# Side-chain replacements in a minibinder against a RES domain protein

The surface this binder covers belongs to a RES domain-containing protein from Bacteroidota. It consists mainly of a loop rich in charged and aromatic residues and the short helix that follows it. The binder, 66 residues long, meets this surface with three helices and a C-terminal tail.

Target sequence: MIVYRLVKARYSHDISGKGAELCGGRWNSIGTPMLYACQSRALAMTEVAVHIPLGILPDDYVLLTLYVPDEAGMKVIPPSKLPSAWYHYPPMSTTQRIGDEFIKEAAYLVLQVPSAVVREDFIVLINPNHTAFHDIKILESNPFIFDKRLFQHSS

Starting binder sequence: QSPLYRKLVRAFKEVIEAFEGYAETEEDKEYYRELKRLYKKVLKNDDDESLEELKKFFYENSGVPF

Computed backbone of the complex, before any changes:
């Protein structure tokens, strides 16, 4: 499958999941590596955009196009298996434990989980510790230009 | 220091080493200098407070993964 990751250019060469390991995320606790990606460019843009204050035009971003081999296995977590309000901020320990277990078990290369931002869409979690991770390839690495209207005050 | 502390310090070393060859803009060079300064402070102080300061700076400037 093809997936997308929108990232600061300074980190565009690194798909190891160390950023998530250092910071934690919704689907991983600090100390667990995780590569976060999206099935569309639009979702990747939206997932980044929600963290950018209005009045700031983000620059210095690169869109990575990643090849992920389908034969390595994928698991899907449907929204019905998540507790109510799982999508609220700040992230719950429940979703972090799901991601941490996915990494530890390494039964699948990919875990598909609901997006907290576009709730009927899914994001893709990739396990850097899975044996098939070495088969993932960066197909493209291109500068990404945000439309400034996304970050303008309406009135 | 805990095994998690040492793992994070090693992960920061790897990130800083990987980034050093890729700082092109003046903004990225300033970012790298501050990141390296905070990392050296962690090595000198060897305490949770210095590591938390480094983590906070990295988080605020990394473009959070989600």
């Amino acid at each position: 499958m093809i997936v997308y990751r929108l990232v600061k250019a300074r980190y565009s060469h690194d798909i190891s999941g160390k950023g998530a390991e250092l910071c934690g995320g919704r689907w991983n606790s600090i100390g667990t590596p995780m590569l976060y990606a999206c099935q569309s460019r639009a979702l990747a843009m939206t997932e980044v955009a929600v963290h950018i204050p209005l009045g700031i035009l983000p620059d210095d971003y690169v869109l990575l196009t990643l090849y992920v081999p389908d034969e390595a296995g994928m698991k899907v977590i449907p929204p019905s298996k998540l507790p109510s309000a799982w999508y609220h901020y700040p992230p719950m320990s429940t979703t972090q434990r799901i991601g941490d277990e996915f990494i530890k078990e390494a039964a699948y290369l990919v875990l598909q989980v609901p997006s907290a931002v576009v709730r009927e869409d899914f994001i893709v979690l990739i396990n850097p510790n899975h044996t098939a991770f070495h088969d993932i390839k960066i197909l493209e690495s291109n500068p990404f230009i945000f439309d400034k209207r996304l970050f303008q005050h309406s009135s | 220091q805990s095994p998690l502390y040492r793992k994070l310090v090693r992960a920061f070393k790897e990130v800083i080493e990987a980034f050093e060859g890729y700082a092109e803009t003046e903004e990225d060079k300033e970012y790298y200098r501050e990141l390296k300064r905070l990392y050296k402070k962690v090595l000198k102080n060897d305490d949770d407070e210095s590591l938390e300061e480094l983590k906070k700076f990295f988080y605020e400037n990394s473009g959070v993964p989600f």

On the target, the loop presents Arg10, Tyr11, His13 and Asp14, and the helix runs from Lys18 to Cys23. All structures and affinity changes described here are predictions, with no measurements behind them.

Each candidate is made from the working design, meaning the best binder so far, and is compared with it. Replacements are always in the binder.

## Phe66Gln

Phe66, the binder's last residue, rests against target Tyr36 and Glu47. Replacing it with glutamine leaves predicted affinity about the same, so the starting sequence remains the working design. The glutamine only grazes target Cys23, Gly24, Gly25 and His51, which suggests that the ring's packing adds little.

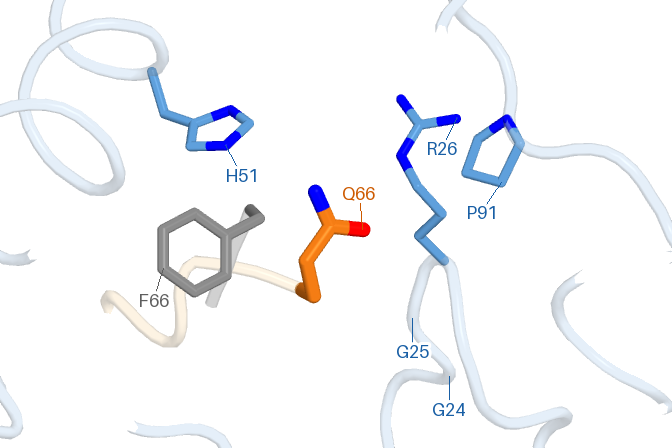
Phe66Gln near target Gly24, Gly25 and His51, with the old binder laid onto the new pose, the old side chain gray, the new one orange and target residues blue. Throughout, dashed lines are the polar contacts of just the one model drawn; only those that persist from model to model count as bonds in the text.

## Ala18Glu

In the first helix, Ala18 hydrogen-bonds through its backbone to target His13. With glutamate here, predicted affinity is essentially unchanged, and alanine stays. A salt bridge to target Lys18 takes the place of the hydrogen bond, perhaps an even trade, since exposed charges are already well served by water.

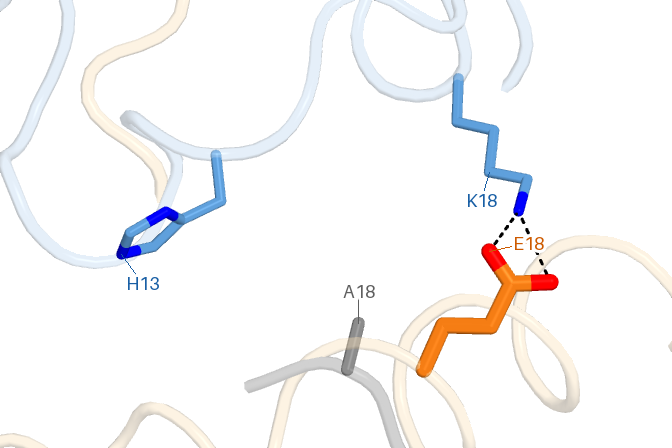
Ala18Glu beside target His13 and Lys18.

## Phe19Trp and Gly63Lys

This candidate enlarges Phe19, which lies against target Arg10, to tryptophan, and puts lysine at Gly63, which brushes target Tyr61. Predicted affinity decreases, and neither is kept. The binder cannot be placed reliably, so contacts offer no explanation. A bulkier ring or a less flexible tail could be responsible.

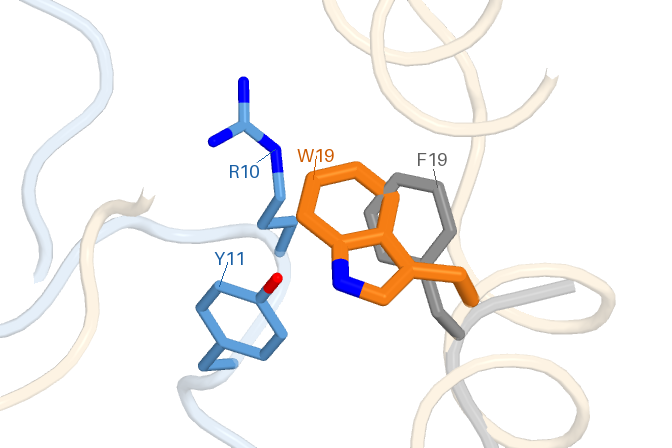
Phe19Trp near target Arg10 and Tyr11, with the variant laid onto the earlier pose.

## Phe19Asn

The same Phe19, resting on target Arg10, now becomes the smaller, polar asparagine. Predicted affinity increases greatly, and this candidate becomes the working design.

Asn19 sits against target Tyr11 and Asp14 and hydrogen-bonds to the latter. Elsewhere, binder Val15 reaches target Tyr11, and binder Tyr32 hydrogen-bonds to the backbone of target Arg10. A compact amide probably suits this polar loop, giving the aspartate a partner while letting neighboring side chains settle closer.

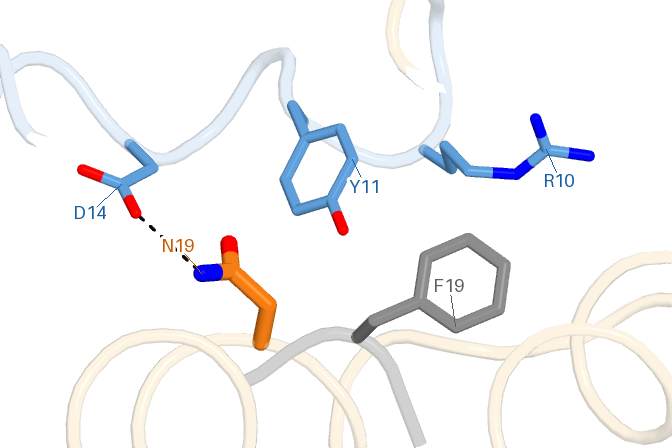
Phe19Asn with target Arg10, Tyr11 and Asp14.

## Tyr59Lys

Tyr59, in the third helix, contacts target Cys23. Lysine in its place increases predicted affinity and joins Asn19 in the working design. It keeps the cysteine contact, while binder Asp28 and Tyr32 gain packing against target Arg10. The local contact does not explain the gain, which may come from a small shift in how the binder sits.

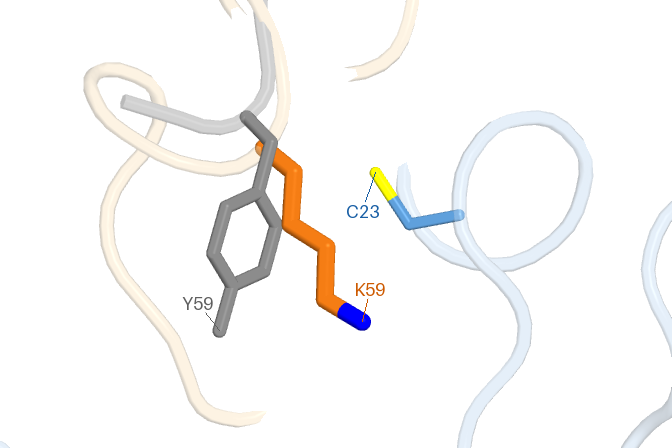
Tyr59Lys next to target Cys23.

## Lys7Asp

Lys7 reaches from the first helix to hydrogen-bond with the backbone of target Gly31. When it becomes aspartate, predicted affinity decreases, so lysine is retained. Asp7 has no stable contact with the target. It is probably too short, and its carboxylate cannot donate a hydrogen bond to a backbone carbonyl as lysine can.

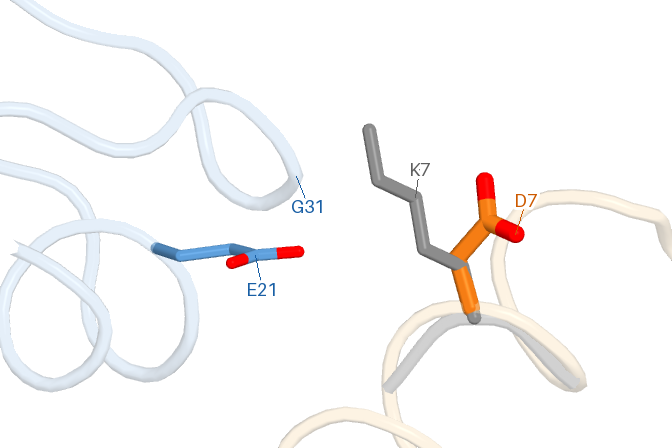
Lys7Asp with target Glu21 and Gly31.

## Glu14Gln

Glu14, also in the first helix, lies along target Lys18 and forms a salt bridge with it. Neutral glutamine makes no appreciable difference to predicted affinity and is not adopted. The packing survives without the salt bridge, suggesting that this charge pair contributes little.

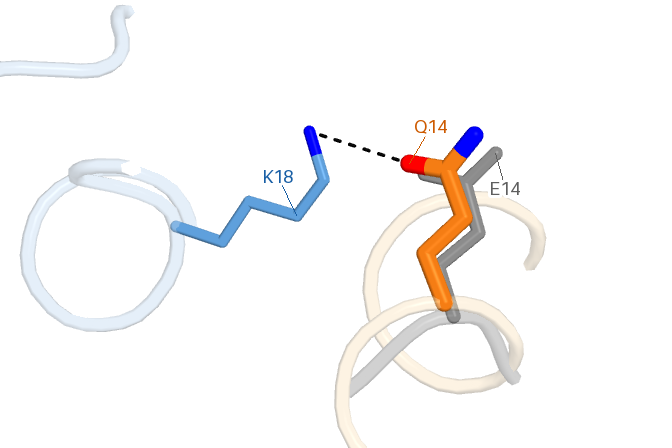
Glu14Gln alongside target Lys18.

## Tyr32Arg

Arginine replaces Tyr32 of the second helix, which touches target Arg10 and Tyr11 and hydrogen-bonds to the Arg10 backbone. The result is a decrease in predicted affinity, and tyrosine stays.

Arg32 preserves the hydrogen bond but loses the packing. Binder Asn19 and Asp28 also lose their packing against target Asp14 and Arg10, respectively. The ring seems to help seat this region, and a positive charge beside the target's arginine may be unwelcome.

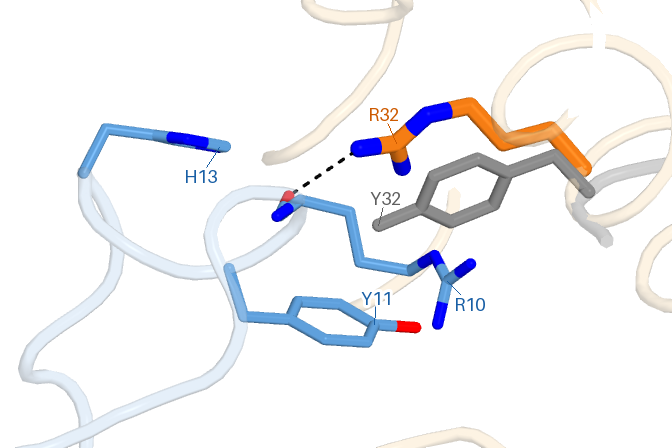
Tyr32Arg near target Arg10, Tyr11 and His13.

## Tyr22Lys and Phe66Gln

Tyr22, which leans on target His13 from the first helix, becomes lysine. Phe66, lying against target Gly19, Ala20 and Cys23 in the working design, becomes glutamine. Together they decrease predicted affinity and are set aside.

Lys22 still contacts target His13, Gln66 moves to target Tyr36, and binder Val64 meets target Gly19. Because Phe66Gln alone is neutral in the starting design, suspicion falls on losing the Tyr22 ring, though that replacement is not tested alone.

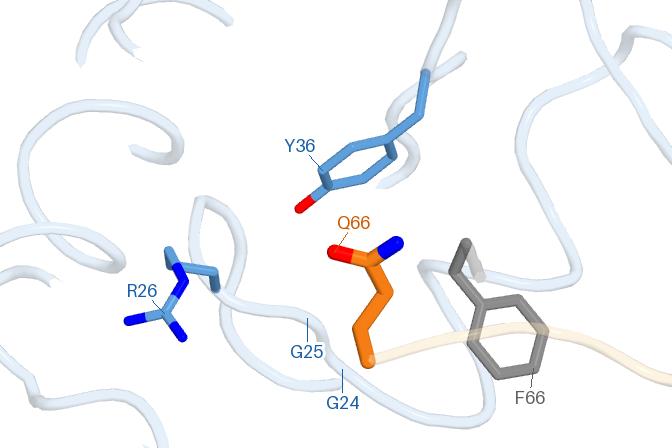
Phe66Gln near target Gly24, Gly25, Arg26 and Tyr36, with the old binder laid onto the new pose.

## Tyr22Ser and Gly63Leu

Here serine replaces Tyr22, the partner of target His13, and leucine replaces Gly63, which skims target Lys8 and Tyr61. Predicted affinity decreases, leaving the working design as it is.

Both new residues make only glancing contact. Binder Ser62 gains a hydrogen bond to target Tyr11, but binder Val15 and Tyr32 lose their packing against that ring. Either the missing aromatic or the bulkier tail could be disturbing the fit.

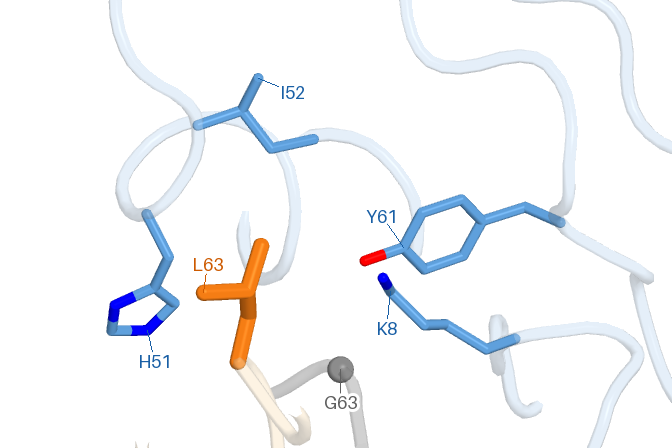
Gly63Leu among target Lys8, His51, Ile52 and Tyr61.

## Tyr31Gln

From the second helix, Tyr31 presses against target Arg10 and Tyr11 and hydrogen-bonds to Tyr11. Changing it to glutamine brings a large decrease in predicted affinity, and the candidate is dropped.

Gln31 hydrogen-bonds to target Arg10 but reproduces none of the ring's packing. Binder Val15 and Asn19 also lose packing against target Tyr11 and Asp14, respectively. Tyrosine probably supplies a broad surface for the loop to rest on, which a flexible amide cannot match.

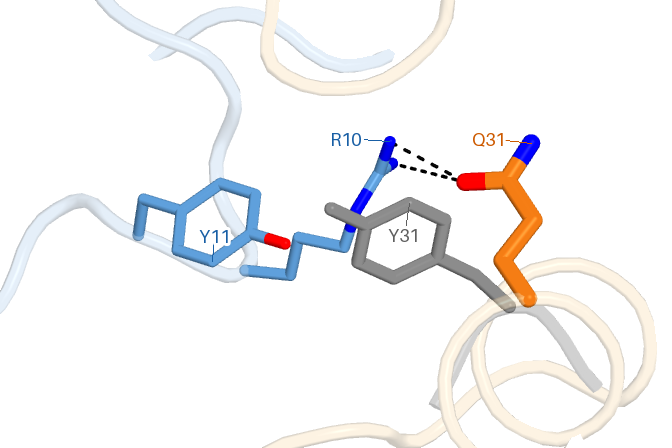
Tyr31Gln facing target Arg10 and Tyr11.

## Phe66Val

The terminal Phe66, in contact with target Gly19, Ala20 and Cys23, is trimmed to valine. Predicted affinity holds about steady, and the replacement is not carried forward. Val66 only brushes target Arg5, Tyr36 and Glu47. This residue's partners vary from model to model, as expected of a loosely held chain end.

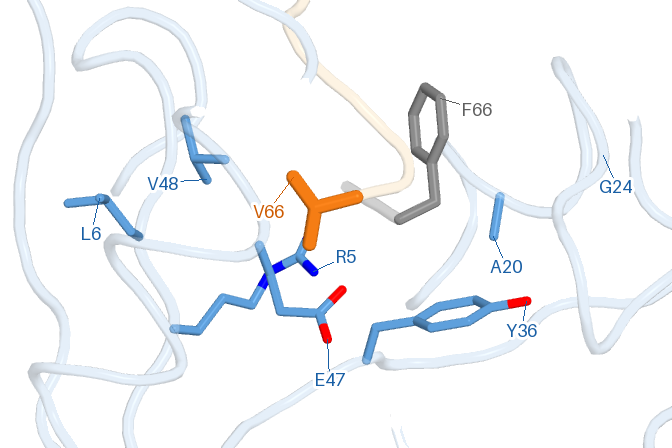
Phe66Val with nearby target residues including Arg5, Ala20, Tyr36 and Glu47.

## Glu27Lys

Glu27, in the second helix, lies close to another negative charge, target Asp60. Reversing its charge with lysine has little effect on predicted affinity, so glutamate remains. Lys27 forms a salt bridge with target Asp60 but approaches the positive target Lys8 and Arg10, and binder Ser62 loses its packing against target Tyr11. In such mixed surroundings, attraction and repulsion may cancel.

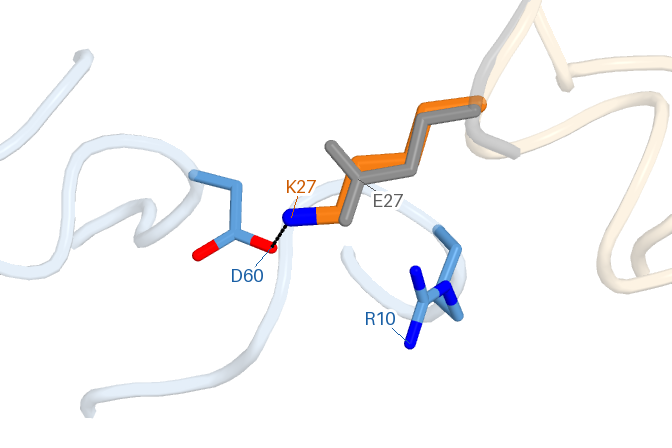
Glu27Lys with target Arg10 and Asp60.

## Leu4Glu and Phe12Ala

Two first-helix residues change: Leu4, lightly touching target Ile30 and Gly31, becomes glutamate, and Phe12, against target Leu22, becomes alanine. Predicted affinity decreases sharply, and both are discarded.

Glu4 finds no lasting partner, while Ala12 still touches target Leu22. Binder Ala11 gains contact with target Glu21, but binder Val15 and Tyr32 come away from target Tyr11. Lost hydrophobic bulk, at the interface or within the binder's core, is a plausible cause, but the two effects cannot be separated.

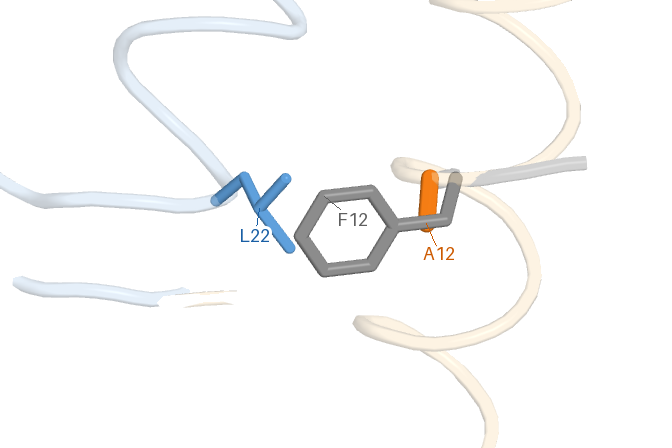
Phe12Ala beside target Leu22.

## Tyr31Asp and Asn61Asp

Aspartate replaces both Tyr31, which contacts target Arg10 and Tyr11, and Asn61 of the third helix, whose backbone hydrogen-bonds to target Arg10. A steep decrease in predicted affinity follows, and the pair is not kept.

Asp61 retains the backbone bond and adds a salt bridge to target Arg10 and a hydrogen bond to target Tyr11. Asp31, however, hardly reaches the target, and binder Val15 and Asn19 lose the same packing as with Tyr31Gln. The resemblance suggests that added polar contacts cannot make up for the missing ring.

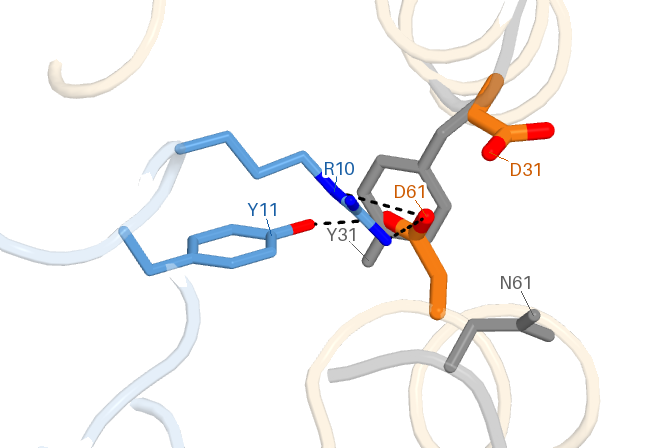
Asn61Asp and Tyr31Asp around target Arg10 and Tyr11.

## Phe12Val and Asp28Pro

Phe12, next to target Leu22, becomes valine, while Asp28, which lies against target Arg10 in a salt bridge, becomes proline. Predicted affinity decreases greatly, and the working design stands. No dependable pose emerges, so any explanation rests on general chemistry. Proline removes the charge and may distort the second helix, while valine is smaller than phenylalanine and less suited to helices.

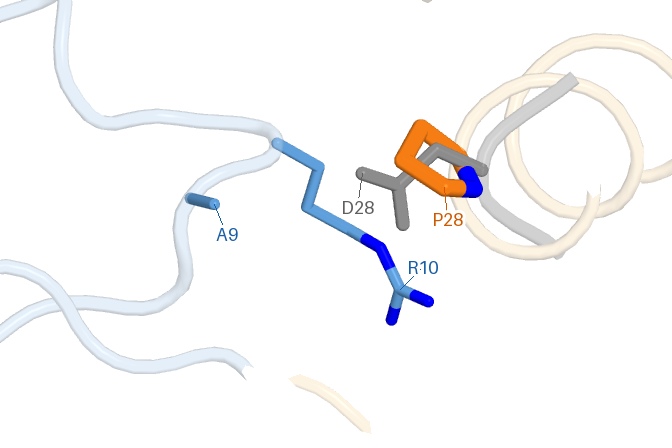
Asp28Pro near target Ala9 and Arg10, with the variant laid onto the earlier pose.

## Ala11Thr and Phe66Gln

Ala11, touching target Leu22 from the first helix, becomes threonine, and Phe66, against target Gly19, Ala20 and Cys23, becomes glutamine. Predicted affinity increases, and both enter the working design.

Thr11 fits against target Lys18, Glu21 and Leu22 and hydrogen-bonds to Glu21. Gln66 merely skims target His51 and Tyr89, while binder Val64 gains contact with target Gly19. Threonine looks the likelier contributor, given its contacts and the neutral result for Phe66Gln in the starting design, but it is never tested alone.

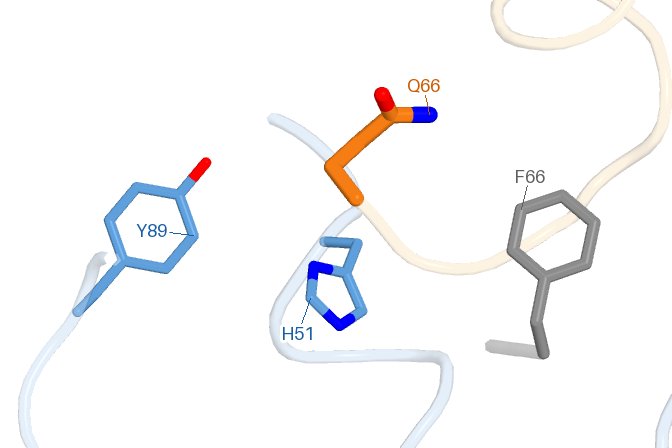
Phe66Gln near target His51 and Tyr89, with the old binder laid onto the new pose.

## The resulting design

The best design of the series carries Ala11Thr, Phe19Asn, Tyr59Lys and Phe66Gln. Its predicted affinity is far higher than that of the start, and its interface is modelled with confidence.

Final binder sequence: QSPLYRKLVRTFKEVIEANEGYAETEEDKEYYRELKRLYKKVLKNDDDESLEELKKFFKENSGVPQ

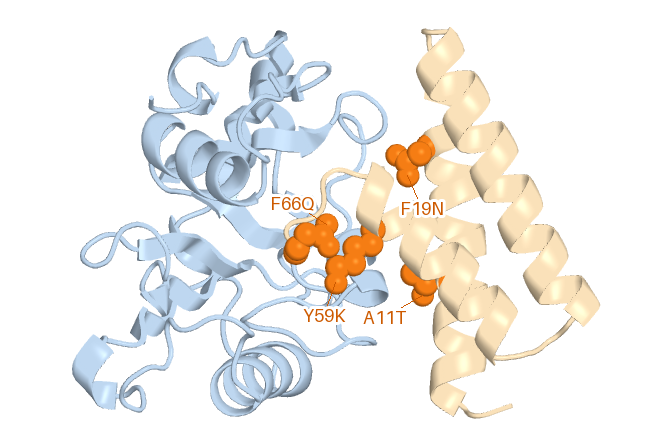
The final complex, with the target pale blue, the binder pale orange and side chains that differ from the start as orange spheres.

## What this target wants from a binder

At the target's Arg10 and Tyr11, the predictions favor aromatic packing combined with hydrogen bonds, supplied by binder Tyr31 and Tyr32 and accompanied by the Asp28 salt bridge. Beside them, binder position 19 does best with a small polar side chain that can bond to target Asp14.

Around target Leu22, the favored design keeps a hydrophobic cover of binder Leu8, Phe12 and Phe58, though none is probed alone, with Thr11 reaching target Glu21. The predictions also prefer lysine to aspartate at binder position 7 and to tyrosine at position 59. Less certainly, they favor an aromatic at position 22 against target His13.

Charge changes at binder positions 14, 18 and 27, and single replacements at 66, scarcely move predicted affinity. The changes to avoid are removing the rings at 31 and 32, restoring a bulky aromatic at 19 and, on the evidence of paired replacements, shrinking Phe12, making Leu4 acidic or putting proline at 28.